Side chains at a nanobody interface with the toxin RelE

A glutamate on a helix of the addiction module toxin RelE marks the site considered here: it pairs with both a lysine and an arginine of the starting nanobody. All structures and effects on binding described below are computed, and none has been tested by experiment.

The target sequence is: MYKVIFYKTSRGEEPTVRYLKTLDVKVRTKFYKLLTLLENLGPNLRRPYADLLKNKIYELRIKFGSNQYRTLYFFFGREYIVITHGFTKKTDQVPEIEIKRTETYRKDFEKQISSGEKHEPKKI

The starting nanobody, numbered sequentially along its chain like the target, is: QLQLVESGGGLVQAGGSMRLSCAASRNIIDYIVGWHRQAPGKQRELVAKIFATFANYADSVKGRFTISRDNTKNTVYLQMNSLKVEDTAVYYCAASTRSSLSPYWGQGTQVTVSS

Structure prediction before any mutation:
């Protein structure tokens, strides 16, 4: 069983939390329900709820009304899933810039962990 | 600082039931709260966790254990039914936010299931 973590920048900004606050309460509730499923299934969660994009970056998928919502995530160790940020999809495909943002955020997260910052792994 | 105090442990016969309580020193509505257990010579393992109304369970306890919360009392419960000797362990309450890898831990409560 995994734990989902929301990435926080070294300056304390929380892109996922900020995105979630912009969403309709019904969408946010669907997202929290989907997080529970993601934590239970981990890498076995797949379409229509999740998919691999590239470079070990995954998308968590929500449809509500005419909109498609995405959060991007990666695995860290054997216990953690790190969600970096979210966006409302405007095209049929996830824009490359969002994947690049996830890669940038992943590097920052890994750097924070290696320096002993506040993202310390639970059991180590 | 958040403080967690477990209670409700003790000795129970196999097939019996027991309810554990985890009282928090302040509001925990935004926390992920979990029960972990550690048997002698074993690694600590997650048994159940709850965030808002959504719960997850380890496969070994599904259908027998129920995690619940009472936000008016800042308390999380673990109802344990159909207890087995292999459920014998020290049970720990843990609470964390989604922005932190390090949970707050309680001191633990012993559960002993006799045959």
């Amino acid at each position: 069983m995994y734990k989902v973590i929301f990435y926080k920048t070294s300056r304390g900004e929380e892109p996922t939390v900020r995105y979630l606050k912009t969403l309709d309460v019904k969408v946010r509730t669907k997202f929290y329900k989907l997080l529970t499923l993601l934590e239970n299934l981990g890498p076995n969660l797949r379409r229509p709820y999740a998919d691999l994009l590239k470079n070990k970056i995954y998308e968590l998928r929500i449809k509500f009304g005419s909109n498609q919502y995405r959060t991007l995530y990666f695995f860290f160790g054997r216990e953690y899933i790190v969600i970096t940020h979210g966006f409302t999809k405007k095209t049929d495909q996830v824009p490359e810039i969002e994947i690049k943002r996830t890669e940038t955020y992943r590097k920052d997260f890994e750097k924070q962990i290696s320096s002993g910052e506040k993202h310390e792994p639970k059991k180590i | 600082q958040l403080q967690l105090v477990e209670s409700g442990g003790g000795l129970v016969q196999a097939g019996g039931s027991m309810r554990l309580s985890c009282a928090a020193s302040r509001n925990i509505i935004d926390y992920i709260v979990g029960w972990h257990r550690q048997a002698p010579g074993k690694q600590r393992e997650l048994v159940a966790k709850i965030f808002a109304t959504f719960a997850n369970y380890a496969d070994s306890v599904k259908g027998r254990f129920t995690i619940s919360r009472d936000n008016t009392k800042n308390t999380v419960y673990l109802q344990m039914n159909s207890l087995k000797v292999e459920d014998t362990a020290v049970y720990y309450c843990a609470a964390s936010t989604r922005s932190s890898l390090s949970p707050y831990w309680g001191q633990g409560t012993q559960v002993t299931v006799s045959s």

That glutamate is target E39, and its binder partners are K49 in CDR2 and R98 in CDR3. CDR2 lies along the helix bearing E39, while CDR3 meets the target's first strand and C-terminal tail. Each candidate is made from the best design so far, the incumbent, and compared with it.

The first candidate carries L101K in CDR3, where the leucine rests against target I5, Y80, H119, E120 and P121. The calculation strongly disfavors it, and no reliable binding arrangement emerges. A likely reason is the cost of drawing a charged amine out of water and into a partly nonpolar patch.

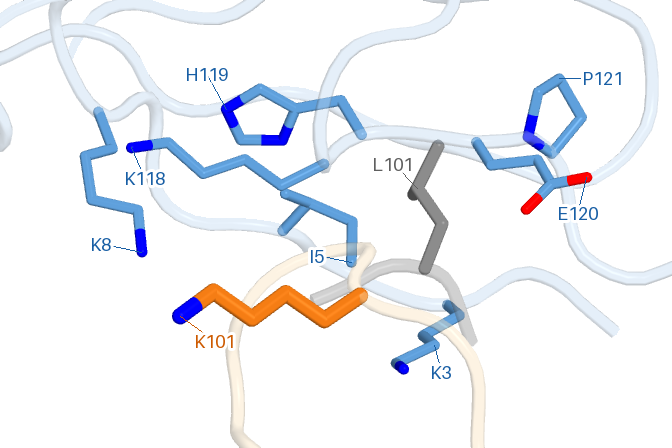
L101K, overlaid on the earlier pose near target I5, H119, E120 and P121, with the old side chain gray, the new one orange and target residues blue. Here and below, any dashes link polar atoms that lie close in one sampled model; the description keeps to bonds found in a majority of the models.

Next come R98P and S102N, both in CDR3. R98 forms the salt bridge to target E39, packs against target V4 and F6, and hydrogen-bonds to their backbone; S102 only grazes target E120. The pair is heavily disfavored and cannot be placed with confidence. Proline lacks both a charge and a backbone NH, which could explain this, though S102N may contribute.

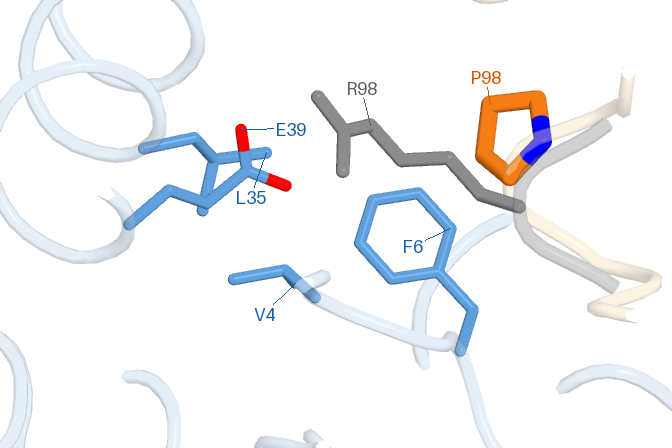
R98P, overlaid on the earlier pose, with target V4, F6, L35 and E39.

Y57M changes a CDR2 residue that brushes target M1 and N40, while L101F replaces the leucine lying on target I5, Y80 and the tail. The calculation favors this candidate, which becomes the incumbent. M57 keeps a faint contact with target M1, and F101 reaches target F76, Y80, F109, I113 and E120. A ring plausibly suits these mostly nonpolar neighbors, but the effects of the two mutations cannot be separated.

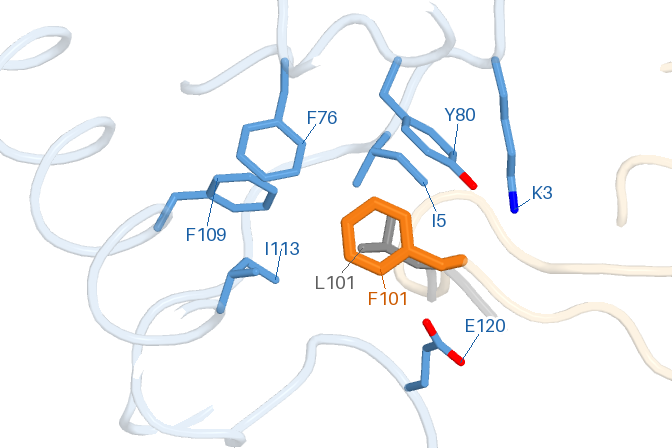
L101F among target F76, Y80, F109, I113 and E120.

The following candidate combines A52V and T53E in CDR2 with F101I. A52 scarcely reaches target Y32, T53 has no lasting contact, and F101 occupies the patch around target Y80. The combination is favored, and all three mutations are carried forward. V52 now packs against target Y32, E53 stays free, I101 retains only target Y80, and binder S102 loses packing against target E120. Better coverage of the helix may outweigh those losses, although no single mutation can be credited.

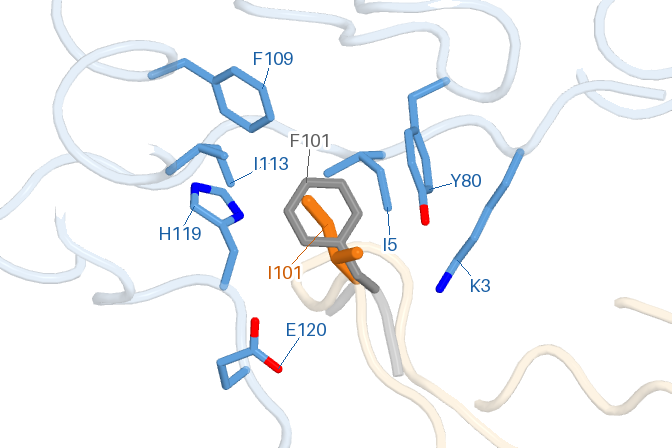
F101I with target I5, Y80, F109 and I113.

F51Y adds a hydroxyl to a CDR2 ring that leans on target Y32. Favored by the calculation, it joins the incumbent. Y51 leans on the same residue, so the contacts do not explain the gain. Tyrosine may simply suit a partly exposed position, keeping the aromatic face while offering water a polar tip.

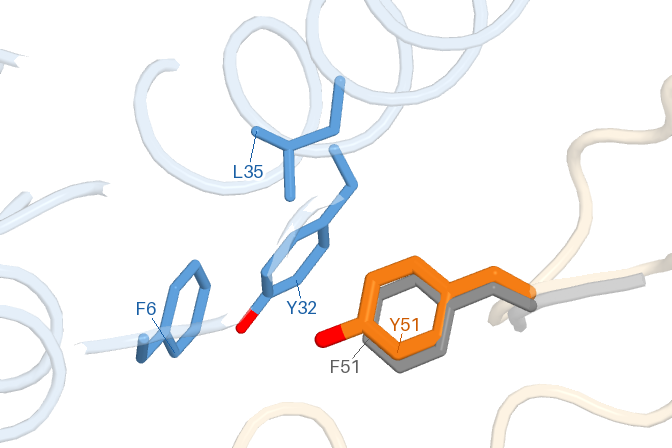
F51Y beside target F6, Y32 and L35.

Y51W enlarges that ring beside target Y32, and R98M replaces the arginine linking target V4, F6 and E39. This candidate is strongly disfavored, with no dependable model of the complex. Methionine is long but cannot form a salt bridge, and tryptophan may crowd the helix; either could be responsible.

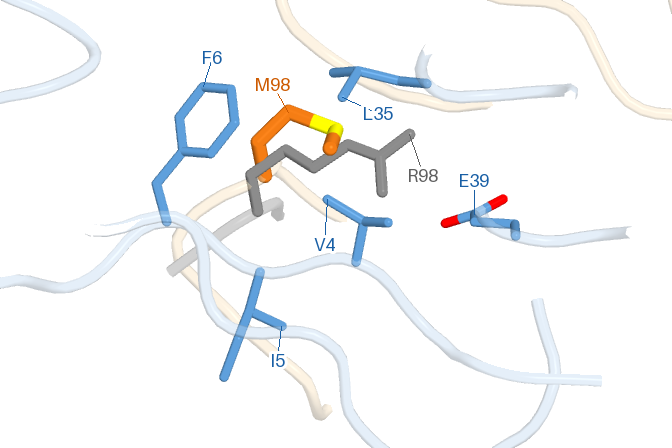
R98M with target V4, I5, F6, L35 and E39.

In the incumbent, binder S102 hydrogen-bonds to target E120 and touches target P121. S102G removes its side chain. The calculation disfavors this by a wide margin. Glycine makes no steady contact, and its extra backbone freedom may also loosen CDR3. Even a small polar residue can matter in a binding loop.

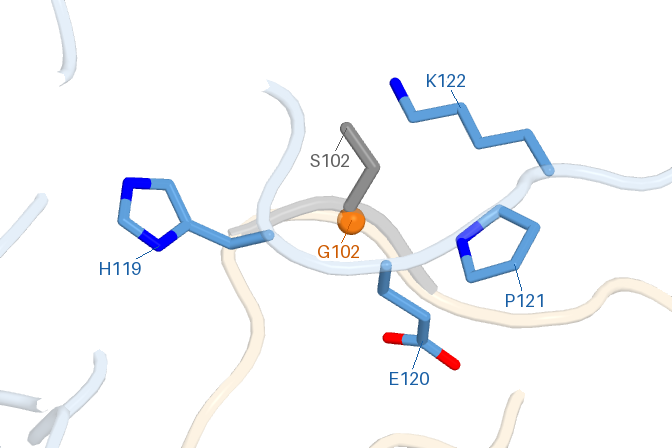
S102G alongside target H119, E120, P121 and K122.

I32V shortens a CDR1 residue that touches target K3, while I101L reshapes the side chain resting on target Y80 and H119. The pair is favored and becomes the incumbent, returning position 101 to leucine. L101 meets target I5 and Y80, V32 has no lasting contact, and binder T97 loses a backbone hydrogen bond to target K3. Leucine branches farther from the backbone than isoleucine and may fit the patch better, but its share of the gain is unknown.

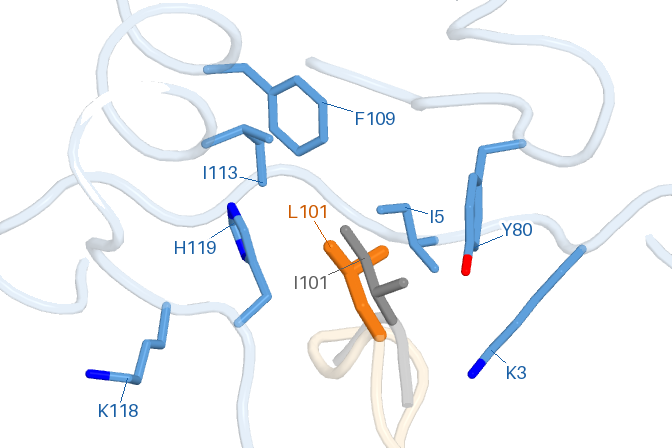
I101L near target K3, I5, Y80 and H119.

Another candidate changes two aromatics, with F54T in CDR2 and Y104F in CDR3. F54 spans target T29, Y32, K33 and T36; Y104 lies against target P121 and hydrogen-bonds to the backbone of target K122. The calculation heavily disfavors the result. T54 reaches only target Y32 and K33, F104 has no steady contact, and binder K49 loses its packing and its hydrogen bond to the target backbone. Both the missing ring and the missing hydroxyl are plausible causes.

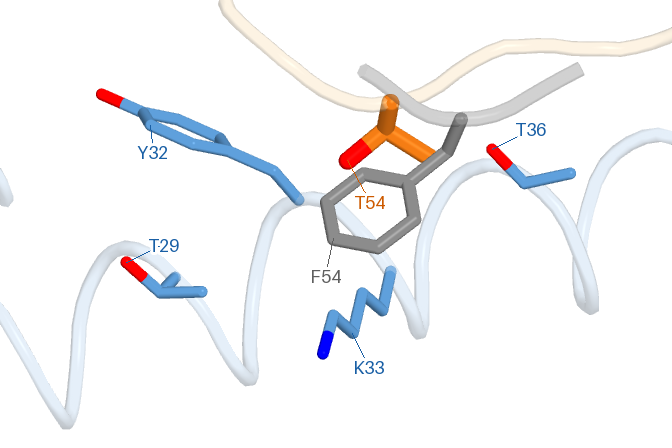
F54T against target T29, Y32, K33 and T36.

R98H, on its own, exchanges the arginine that engages target V4, F6 and E39. It is strongly disfavored. H98 keeps the packing and backbone pairing with target F6 but loses V4 and E39. The binder shifts, and its K49 loses contacts while its S99 gains one with target K8. Histidine, shorter and usually neutral, apparently cannot bridge strand and helix.

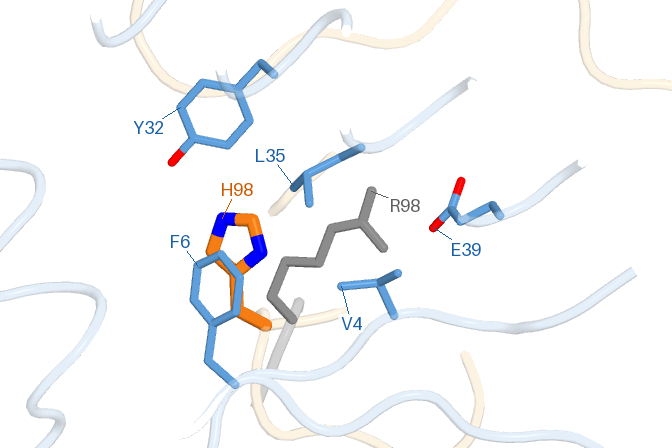
R98H with target V4, F6, Y32, L35 and E39.

E53D and L101V each shorten a binder side chain: E53 just skims target T29, and L101 sits on target I5 and Y80. Together they are disfavored by a large margin. D53 has no stable contact, while V101 still touches target I5 and Y80 and adds E120. The contacts offer no clear explanation, though valine may fill the space less well.

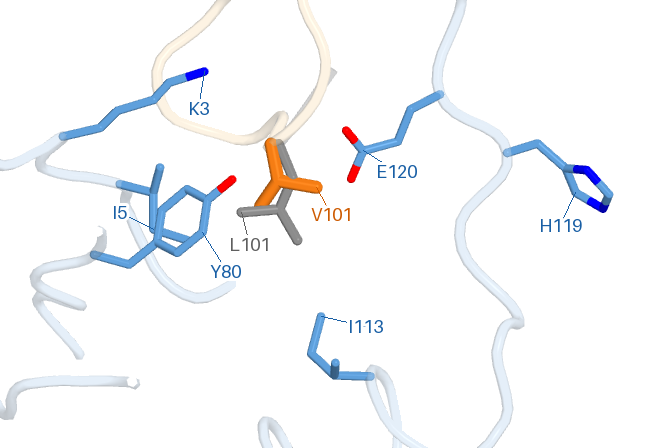
L101V near target I5, Y80 and E120.

R26G strips the side chain from a CDR1 residue touching target I124, at the tip of the tail. The calculation is essentially indifferent, so the incumbent keeps R26. The contact disappears with glycine, suggesting that this peripheral interaction adds little to predicted affinity.

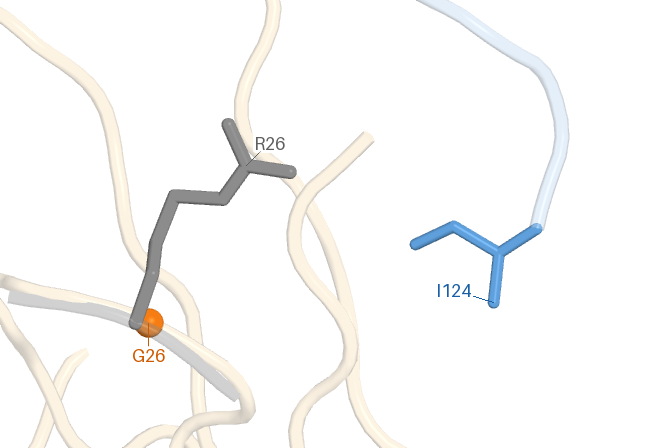
R26G beside target I124.

R98P now appears alone, at the binder position that contacts target V4, F6 and E39. It is heavily disfavored, and no trustworthy pose is found. The proline is therefore enough to cause the damage in this background, probably by removing the salt bridge and disrupting backbone pairing with the strand.

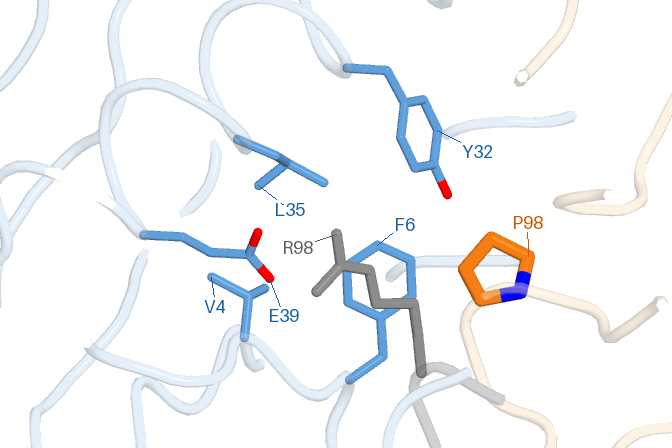
R98P with target V4, F6, Y32, L35 and E39.

F54Y adds a hydroxyl to the ring covering target T29, Y32, K33 and T36, and R98F puts a ring in place of the arginine that holds target V4, F6 and E39. The calculation strongly disfavors them. In a shifted pose, Y54 touches only target Y32 and K33, while F98 keeps the backbone bond to target F6 and packs against F6, Y32 and L35. Binder D30 and V32 gain contacts with target K21 and Y32, respectively, but binder L46 and K49 let go of the target's N-terminus. New packing seems a poor substitute for the original polar network.

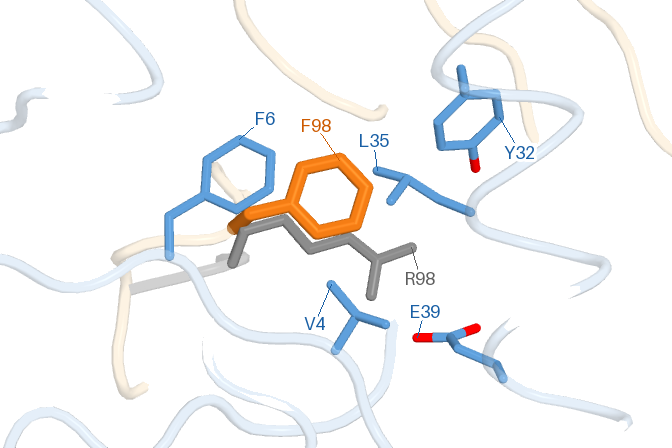
R98F among target V4, F6, Y32, L35 and E39.

Y51F removes the hydroxyl from the ring now touching target Y32 and L35, and S99E replaces a CDR3 serine hydrogen-bonded to target E14. This pairing is sharply disfavored and leaves the binder's placement uncertain. It undoes an earlier gain, but phenylalanine was compatible with a defined pose before, so repulsion between binder E99 and target E14 is a reasonable further suspect.

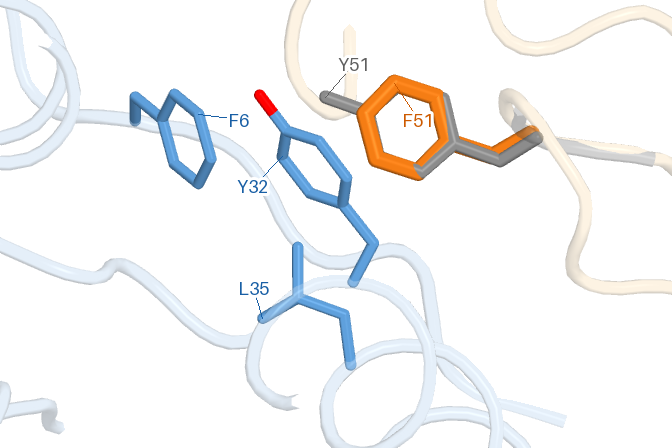
Y51F, overlaid on the earlier pose, with target F6, Y32 and L35.

R26Q alters the residue on target I124, and K49S shortens the lysine that pairs with target E39, packs against target M1 and hydrogen-bonds to the backbone of target Y2. By a wide margin, the calculation disfavors the candidate. The binder adopts a different pose, with S49 against target L41 and Q26 free. Since removing the side chain at 26 made little difference, the lost lysine is the likelier cause.

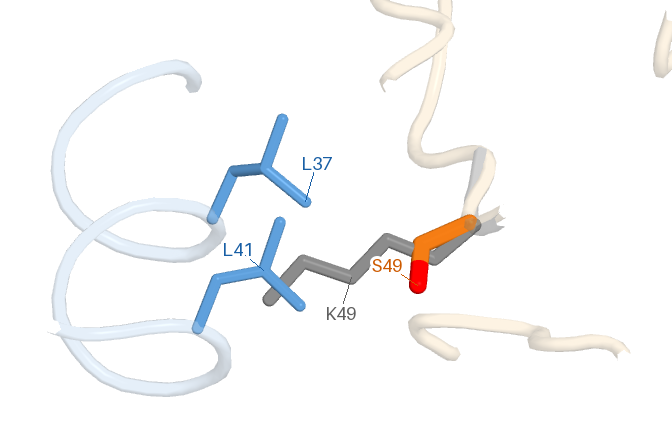
K49S, with the old binder overlaid on the new pose, near target L37 and L41.

S99D and L101Y change the serine bonded to target E14 and the leucine on target I5 and Y80. They are strongly disfavored, and no convincing complex results. As with glutamate, an acid at 99 may repel target E14; the tyrosine hydroxyl may also sit poorly in the nonpolar patch.

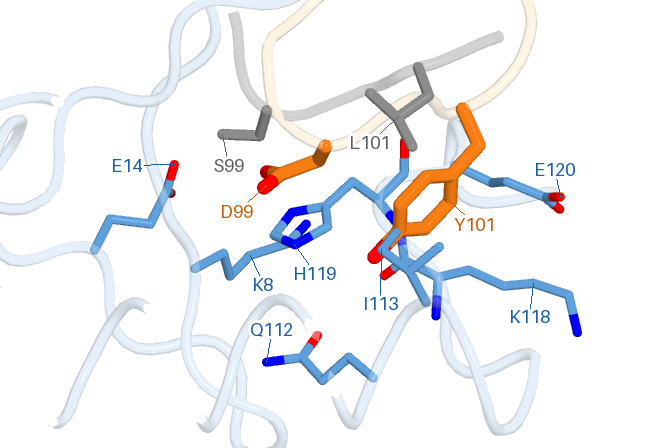
L101Y and S99D, overlaid on the earlier pose, near target K8, E14, I113 and H119.

F54W enlarges the ring lying across target T29, Y32, K33 and T36. The calculation heavily disfavors it and gives no reliable pose. The indole is probably too bulky, or the wrong shape, for this face of the helix.

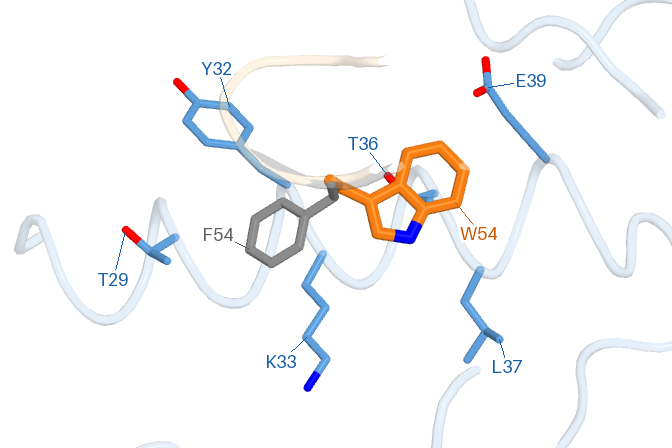
F54W, overlaid on the earlier pose, against target T29, Y32, K33 and T36.

A55S modifies a CDR2 alanine that lightly touches target T36, and S100I replaces a CDR3 serine hydrogen-bonded to the backbone of target H119. The candidate is strongly disfavored. S55 remains a marginal contact, while the backbones of binder I100 and L101 now bond to target K3. Losing the link to the tail may cost more than these bonds return, though neither mutation is tested alone.

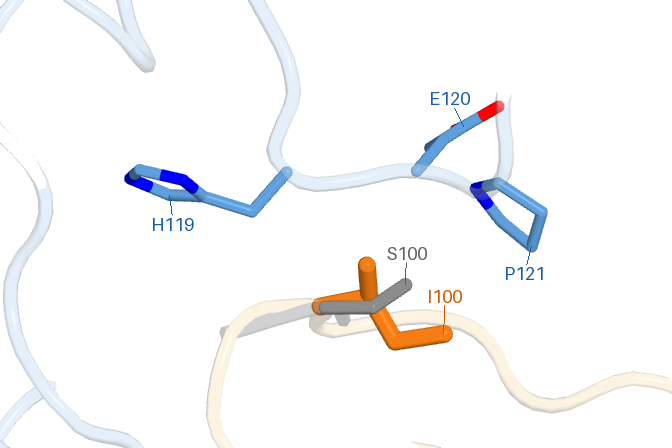
S100I alongside target H119, E120 and P121.

The best design overall is the incumbent established by I32V and I101L, which the calculation strongly favors over the start and models with a confident interface. It carries I32V, F51Y, A52V, T53E and Y57M, with leucine again at 101.

Its sequence is: QLQLVESGGGLVQAGGSMRLSCAASRNIIDYVVGWHRQAPGKQRELVAKIYVEFANMADSVKGRFTISRDNTKNTVYLQMNSLKVEDTAVYYCAASTRSSLSPYWGQGTQVTVSS

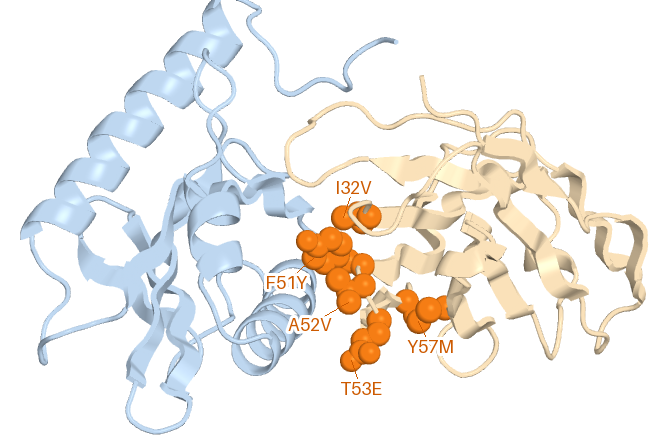
The final complex, with the target pale blue, the binder pale orange and side chains that differ from the start as orange spheres.

For this target, the predictions favor a binder with long, positively charged side chains at 49 and 98. K49 ties target E39 to the N-terminus, and R98 ties it to the first strand. Along the target helix around Y32, they favor tyrosine at binder position 51 and phenylalanine at 54, with V52 adding nonpolar contact. Position 101 calls for a hydrophobic side chain against target Y80: leucine, isoleucine and phenylalanine each appear in favored candidates. The predictions also support keeping binder S102 and, less directly, the hydrogen-bonding S99, S100 and Y104, whereas position 26 appears tolerant.

The clearest things to avoid are replacing R98, lysine at 101, tryptophan at 54 and glycine at 102. Combined mutations also caution against shortening K49, placing an acid at 99 near target E14, and using valine or tyrosine at 101. The favored designs keep the charged anchors intact and adjust the packing around them.